# A minibinder on the strand edge and loops of PyrR

The starting design was a 77-residue minibinder with two helices and short strands, directed at PyrR, a gammaproteobacterial pyr operon regulator and uracil phosphoribosyltransferase.

Target sequence: MSNALPDIEPLLETLATEVAAMIDAEGSERCALVGIHQGGAWLARALQQRLALSAEPGTLDIAFYRDDLALGGMQADVRPTRMPINIDGQVIILVDDILYTGRTIRAALNEIFDYGRPAGVRLAVLLERPGRDLPIQADIAAHHIDLPPRQRVKLRGPDPLHLVIEEARS

Starting design: DARRLLRRARRVLRRIKRLAVKAYKEDPGATEFESPVTLIGGVLTVREPPFSDEADRAEFDRLVAEFADLIARARAQ

In silico complex, binder last:
Amino acid sequence: MSNALPDIEPLLETLATEVAAMIDAEGSERCALVGIHQGGAWLARALQQRLALSAEPGTLDIAFYRDDLALGGMQADVRPTRMPINIDGQVIILVDDILYTGRTIRAALNEIFDYGRPAGVRLAVLLERPGRDLPIQADIAAHHIDLPPRQRVKLRGPDPLHLVIEEARS
Amino acid sequence: DARRLLRRARRVLRRIKRLAVKAYKEDPGATEFESPVTLIGGVLTVREPPFSDEADRAEFDRLVAEFADLIARARAQ
Repeated sequence: MSNALPDIEPLLETLATEVAAMIDAEGSERCALVGIHQGGAWLARALQQRLALSAEPGTLDIAFYRDDLALGGMQADVRPTRMPINIDGQVIILVDDILYTGRTIRAALNEIFDYGRPAGVRLAVLLERPGRDLPIQADIAAHHIDLPPRQRVKLRGPDPLHLVIEEARS
Repeated sequence: DARRLLRRARRVLRRIKRLAVKAYKEDPGATEFESPVTLIGGVLTVREPPFSDEADRAEFDRLVAEFADLIARARAQ
């Protein structure tokens, strides 16, 4: 197993370029950038800054709402959610750090619809990893990483943003 | 026990969120929703939504107290 990880800067540049193209295609006034805590929120902020977007990104907390809440749930944080009041008819660009099983994205979709009826939700992730449990696919993935089953990649941050590989617990 | 208490806390938190969303949508000055409850490092913080309906405000207060109690009980497990 290599300890070498992708450099974060080229990945951020790719993500920003593709998200900018998506915003241009959808119309900037109809898009809302929303990051999933914590990594997705850090990335959404980084995207907002790189693309000089005037609107603050929204943020979602899904850790407390996951259906697999376990012993860690007692100590799990409930982080701040910020969402535009009116998302009806908007395109939500949902940002997360790593797409693996799809379970985080399913939870986020459930939470988004508590705030309204968006015209669409697009998914932008820094990294995509094989191993889907659900029929969920990213619209934008800056990079694909294939790790052994007992390893996972994690985004650390916010300053600096960087990737680490960790041994997954069984 | 702790799992049961956390599932119930999750349901209570969803009810809190729904009341808050309603309050923000009814406030003509609001442009974005901010969650009324955070729990960071074991510290509970509450921000009251802009309720115009006193019944909704009372229900929110009751649910927040219930959420706090459930979290405290779950941590005692």

The binder's first helix lay against the target's Phe64, Tyr65 and Tyr115 and formed salt bridges with its Glu111 and Asp114. The binder's strands and adjoining loops made backbone hydrogen bonds along the target from Val78 to Ile85, and its second helix also reached Phe64.

All structures and binding effects described here were inferred by computation, not observed. Each mutant was made from the template, the best design to that point, and replaced it only if predicted to bind better. All mutations were in the binder.

## The first helix and the strand edge

K17F replaced a lysine in the first helix that formed salt bridges with the target's Glu111 and Asp114. The mutant was predicted to bind about as well as the template. Phe17 lost both bridges and only grazed the target's Tyr115, which suggested that this charge pairing was dispensable.

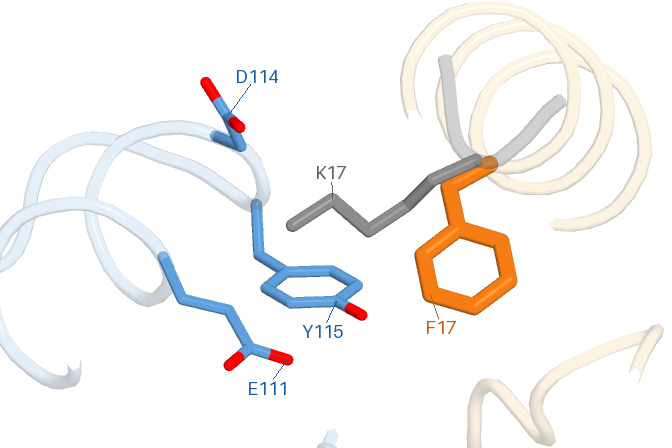
K17F beside the target's Glu111, Asp114 and Tyr115, with the old side chain gray, the new one orange and target residues blue. Each close-up shows one of several predicted models, with close polar atoms joined by dashes; some don't hold up in repeat predictions, and the text doesn't count them.

F33W and T38P altered both strands. Phe33 had touched the target's Thr81, Met83 and Tyr115, and Thr38 its Pro80. Per the model, the pair probably impaired recognition. Trp33 kept the backbone bond to Met83 but traded Thr81 for Ile85, while Pro38 still met Pro80. Either the larger ring or proline's backbone constraint could have been responsible.

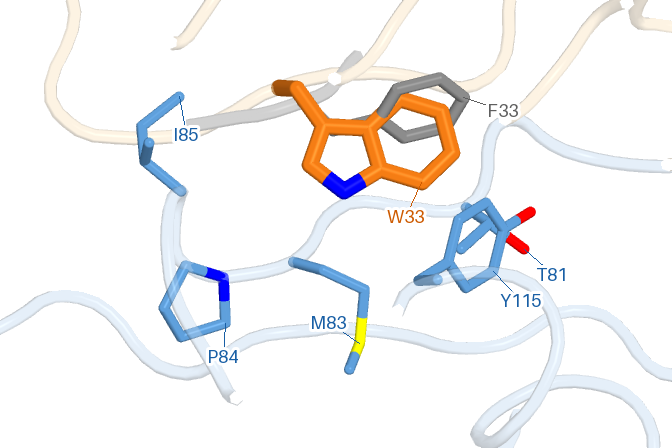
F33W near the target's Thr81, Met83, Ile85 and Tyr115.

A30I enlarged a loop alanine that rested on the target's Ile85. The resulting binder was computed to be looser than the template. Despite its size, Ile30 hardly reached Ile85, so a branched side chain may have fitted this loop poorly.

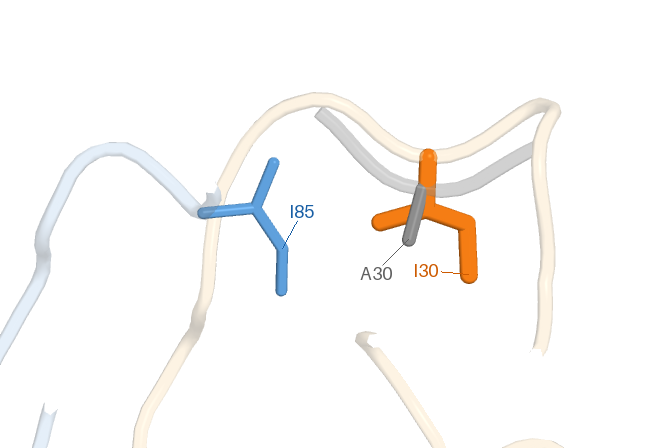
A30I beside the target's Ile85.

## The second helix and second strand

A74W changed a second-helix alanine with no consistent target contact. In the prediction, this mutant looked neither better nor worse than the template. Trp74 reached the target's Leu69 and Ala76, but the added hydrophobic contact brought no evident gain.

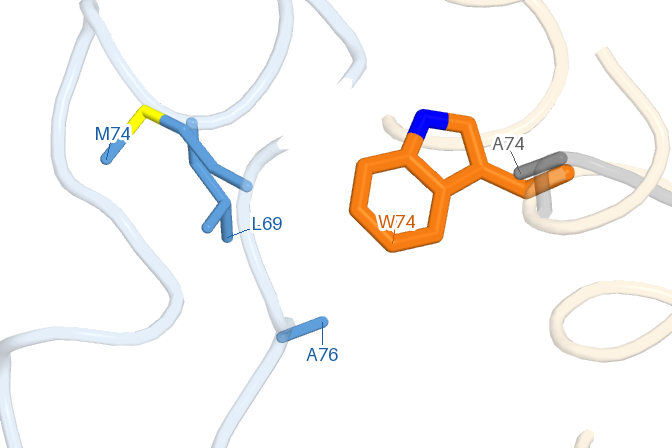
A74W near the target's Leu69, Met74 and Ala76.

L39M changed a second-strand leucine that met the target's Val78 through both side chain and backbone. The mutant was predicted to bind better and became the template. Met39 kept those interactions and extended to the target's Phe64 and Met74, while the binder's Glu34 gained a salt bridge to Arg82. Methionine's long, flexible chain may have suited the hydrophobic patch better than leucine's fork.

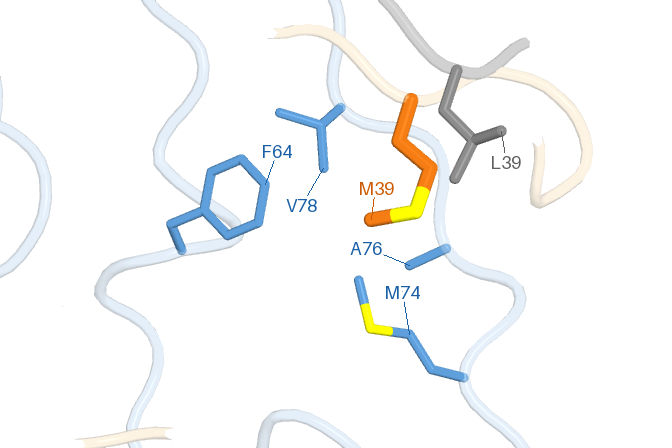
L39M among the target's Phe64, Met74, Ala76 and Val78.

I40V shortened the next residue, which lay against the target's Asp77 and Arg79. According to the model, recognition probably remained intact. Val40 only brushed Asp77, suggesting that the lost contact had contributed little.

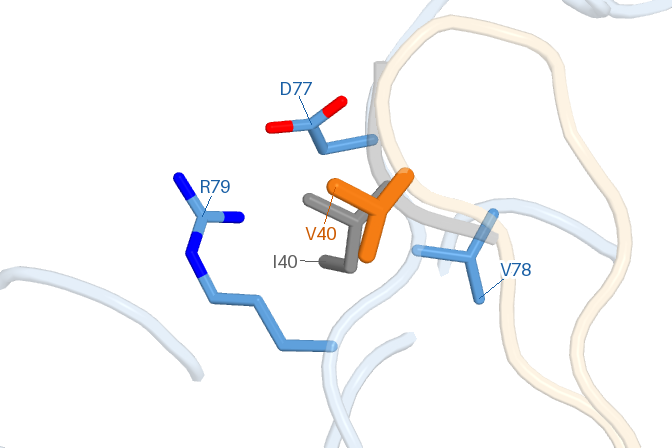
I40V beside the target's Asp77, Val78 and Arg79.

## The helical face and its neighbouring strands

R3H and V21I were combined in the first helix, where Arg3 had no lasting target contact and Val21 touched the target's Tyr115. The computed binding was as tight as the template's. His3 stayed clear of the interface, and Ile21 added a contact with Asp114. Elsewhere, contacts were gained at the target's Phe64 and lost at its Met74, possibly cancelling out.

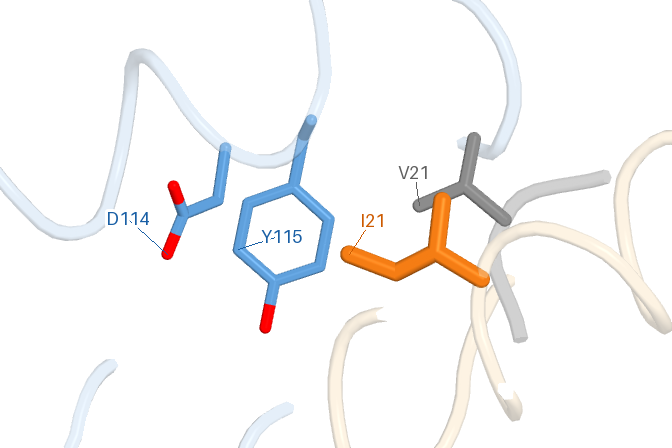
V21I beside the target's Asp114 and Tyr115.

L13V trimmed a first-helix leucine that leaned on the target's Phe64. The modelled mutant appeared no stronger and no weaker a binder. Val13 still reached the ring, so leucine's extra length seemed unnecessary.

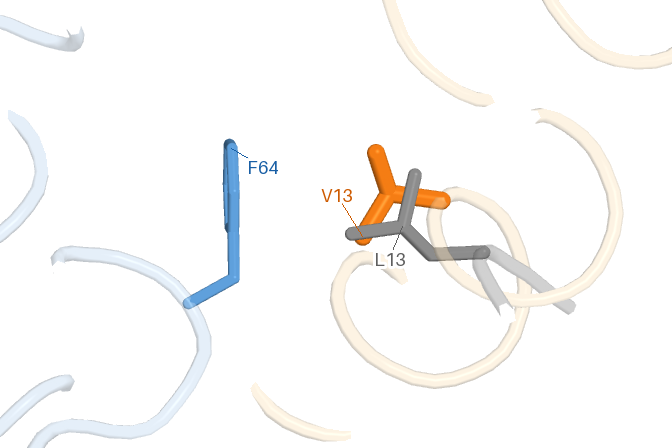
L13V beside the target's Phe64.

E34H was paired with the reversion M39L. Glu34 had touched the target's Pro80 and formed a salt bridge with Arg82, while Met39 spanned its Phe64, Met74 and Val78. Predicted binding stayed about the same. His34 lay against Arg82 without the bridge, and Leu39 retained only Val78. Histidine may have offset the loss of methionine, but it was not tested alone.

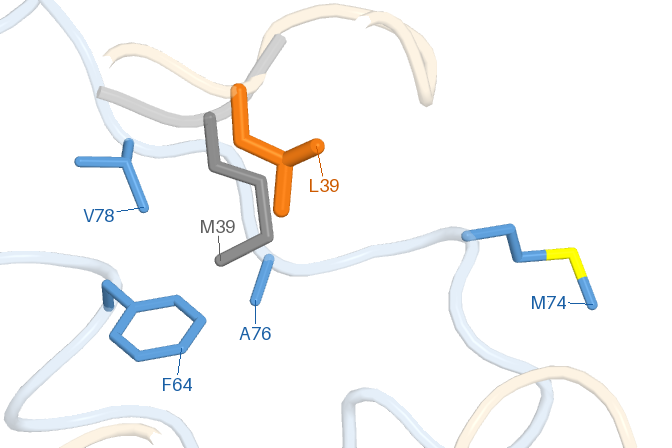
M39L among the target's Phe64, Met74, Ala76 and Val78.

R75S removed a second-helix arginine that hydrogen-bonded to the backbone of the target's Met74. The model indicated that recognition was probably preserved. Ser75 touched Met74 without that bond, which therefore appeared optional.

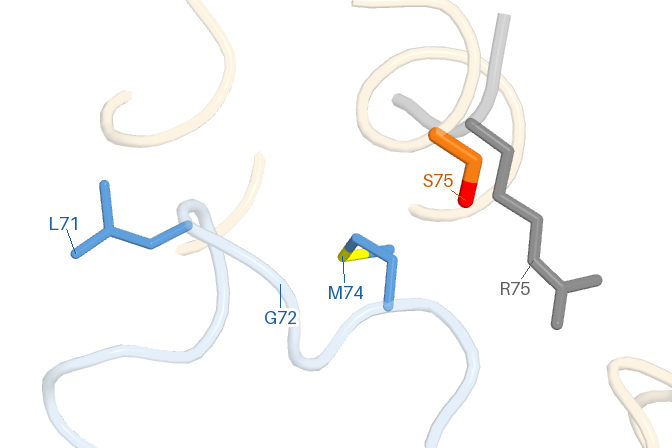
R75S near the target's Leu71, Gly72 and Met74.

E32Q neutralized a first-strand glutamate that formed a salt bridge with the target's Arg82. This binder was expected to hold as tightly as the template. Gln32 rested against Met83 instead, and a polar residue of similar size apparently sufficed without the charge.

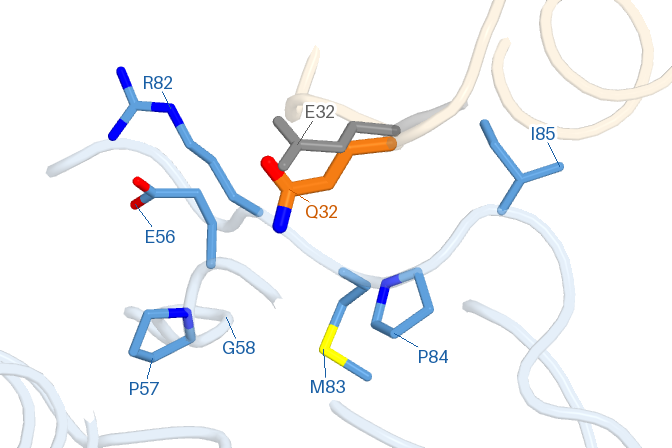
E32Q near the target's Arg82, Met83 and Pro84.

L13E put an acid in place of the leucine contacting the target's Phe64. In the model it looked like a better binder, and it joined L39M in the template. Glu13 still touched Phe64, and the binder's Phe33 gained contact with the target's Met83 and Pro84. No salt bridge to the target appeared at position 13, so the local contacts did not explain the gain.

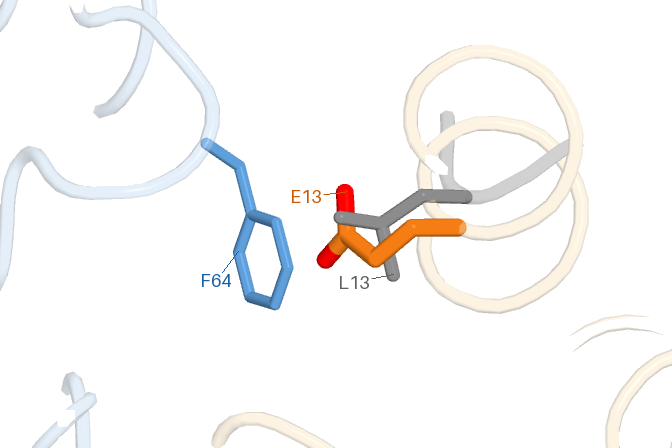
L13E beside the target's Phe64.

## The loop and first strand

A30V replaced the alanine on the target's Ile85 with valine. The mutant was predicted to bind far worse. Val30 made only glancing contact with Ile85, and the binder's Phe33 lost the target's Pro84. Valine and isoleucine both branch next to the backbone, which may have unsettled the loop where the binder's Thr31 hydrogen-bonded to Ile85.

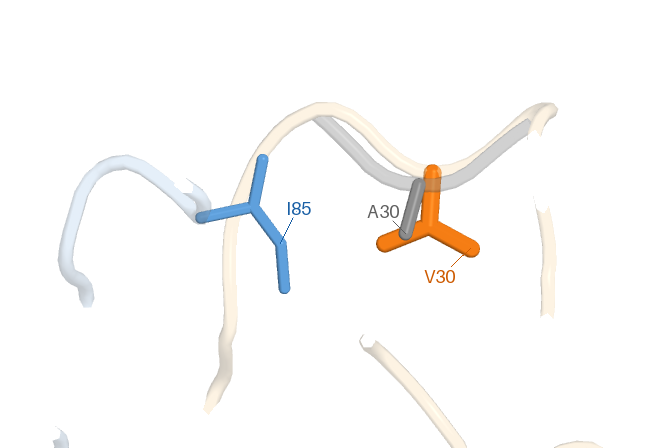
A30V beside the target's Ile85.

E32W and F33A were introduced together. Glu32 had paired with the target's Arg82, and Phe33 had covered its Met83, Pro84, Ile85 and Tyr115. By the model's account, recognition was probably unchanged. Ala33 kept the backbone bond to Met83 and contact with Tyr115, while Trp32 spread across the target's Glu56 to Gly58 and Arg82 to Pro84. The new ring may have compensated for the one removed.

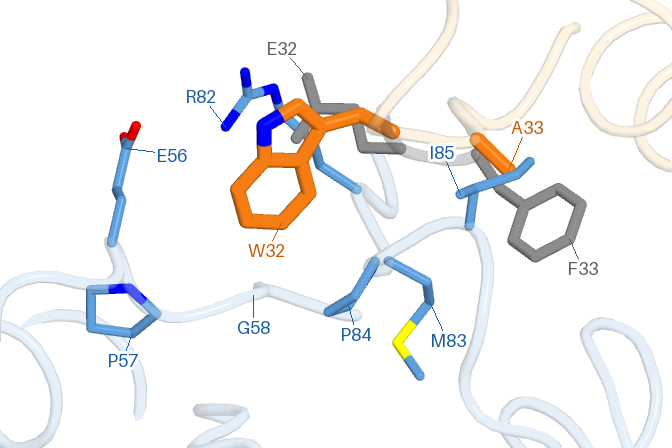
E32W and F33A near the target's Glu56 to Gly58 and Arg82 to Ile85.

E32L exchanged the same glutamate, the partner of the target's Arg82, for leucine. The computed binding was looser than the template's. Leu32 touched Arg82 and Met83 without a salt bridge. Lost charge alone was an unlikely cause, since glutamine had been tolerated on an earlier template. Leucine may have offered neither glutamine's polarity nor tryptophan's breadth.

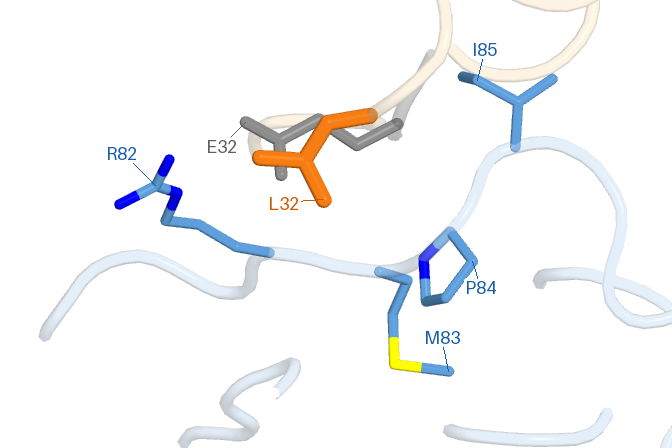
E32L near the target's Arg82, Met83 and Pro84.

I16A was combined with E34H. Ile16, in the first helix, had no persistent target contact, and Glu34 formed a salt bridge with the target's Arg82. The modelled mutant looked like a better binder, and both mutations were kept. Ala16 remained off the interface, His34 lay against Arg82, and the binder's Arg47 no longer sat close to that like charge. Reduced repulsion may have helped, although it also accompanied the two preceding mutants without benefit. Neither mutation could be credited alone.

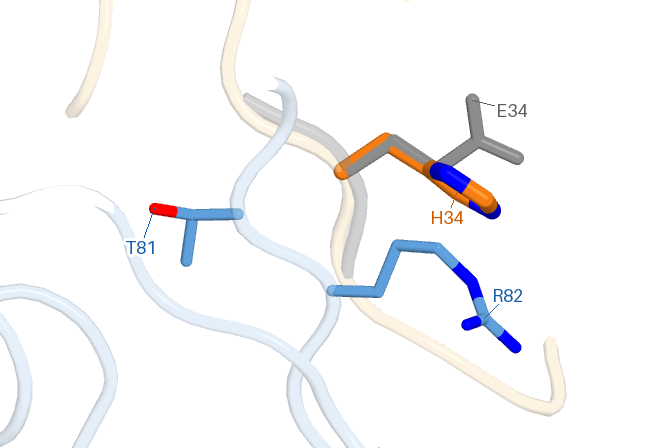
E34H beside the target's Thr81 and Arg82.

## The assembled interface

The best design overall carried L13E, I16A, E34H and L39M. It had a confidently modelled interface and was predicted to bind far better than the starting design.

Final design: DARRLLRRARRVERRAKRLAVKAYKEDPGATEFHSPVTMIGGVLTVREPPFSDEADRAEFDRLVAEFADLIARARAQ

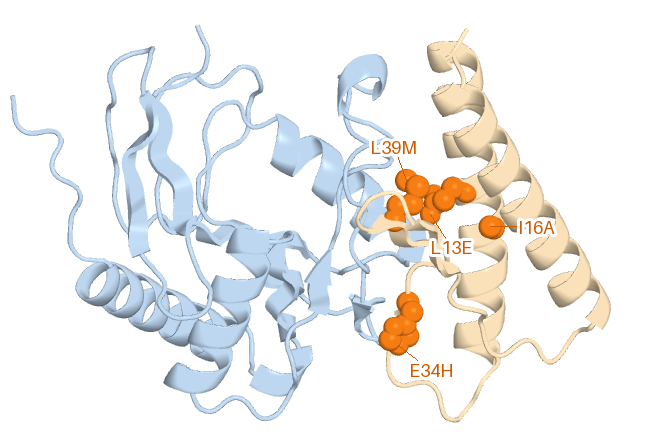
The final complex, with the target pale blue, the binder pale orange and side chains that differ from the start shown as orange spheres.

The predictions favored a binder that kept its backbone paired with the target's Val78, Thr81, Met83 and Ile85, through positions 39, 35, 33 and 31. Methionine was preferred at 39, although its reach to the target's Phe64 and Met74 did not persist in the final model. Phe33 supplied hydrophobic cover for the target's Met83 to Ile85 and Tyr115, and its removal was tolerated in a mutant that also carried tryptophan at 32. Otherwise, position 32 favored glutamate or glutamine near the target's Arg82, and histidine at 34 was favored in combination with alanine at 16.

On the first helix, the models preferred glutamate to leucine at 13, beside the target's Phe64. Arg14 and Lys17 complemented the target's acidic Glu111 and Asp114, though the lysine was replaceable, and extra hydrophobic bulk at 74 brought no predicted benefit. The predictions argued against leucine at 32, against combining tryptophan at 33 with proline at 38, and most clearly against branched side chains at 30, where the small alanine best suited the target's Ile85.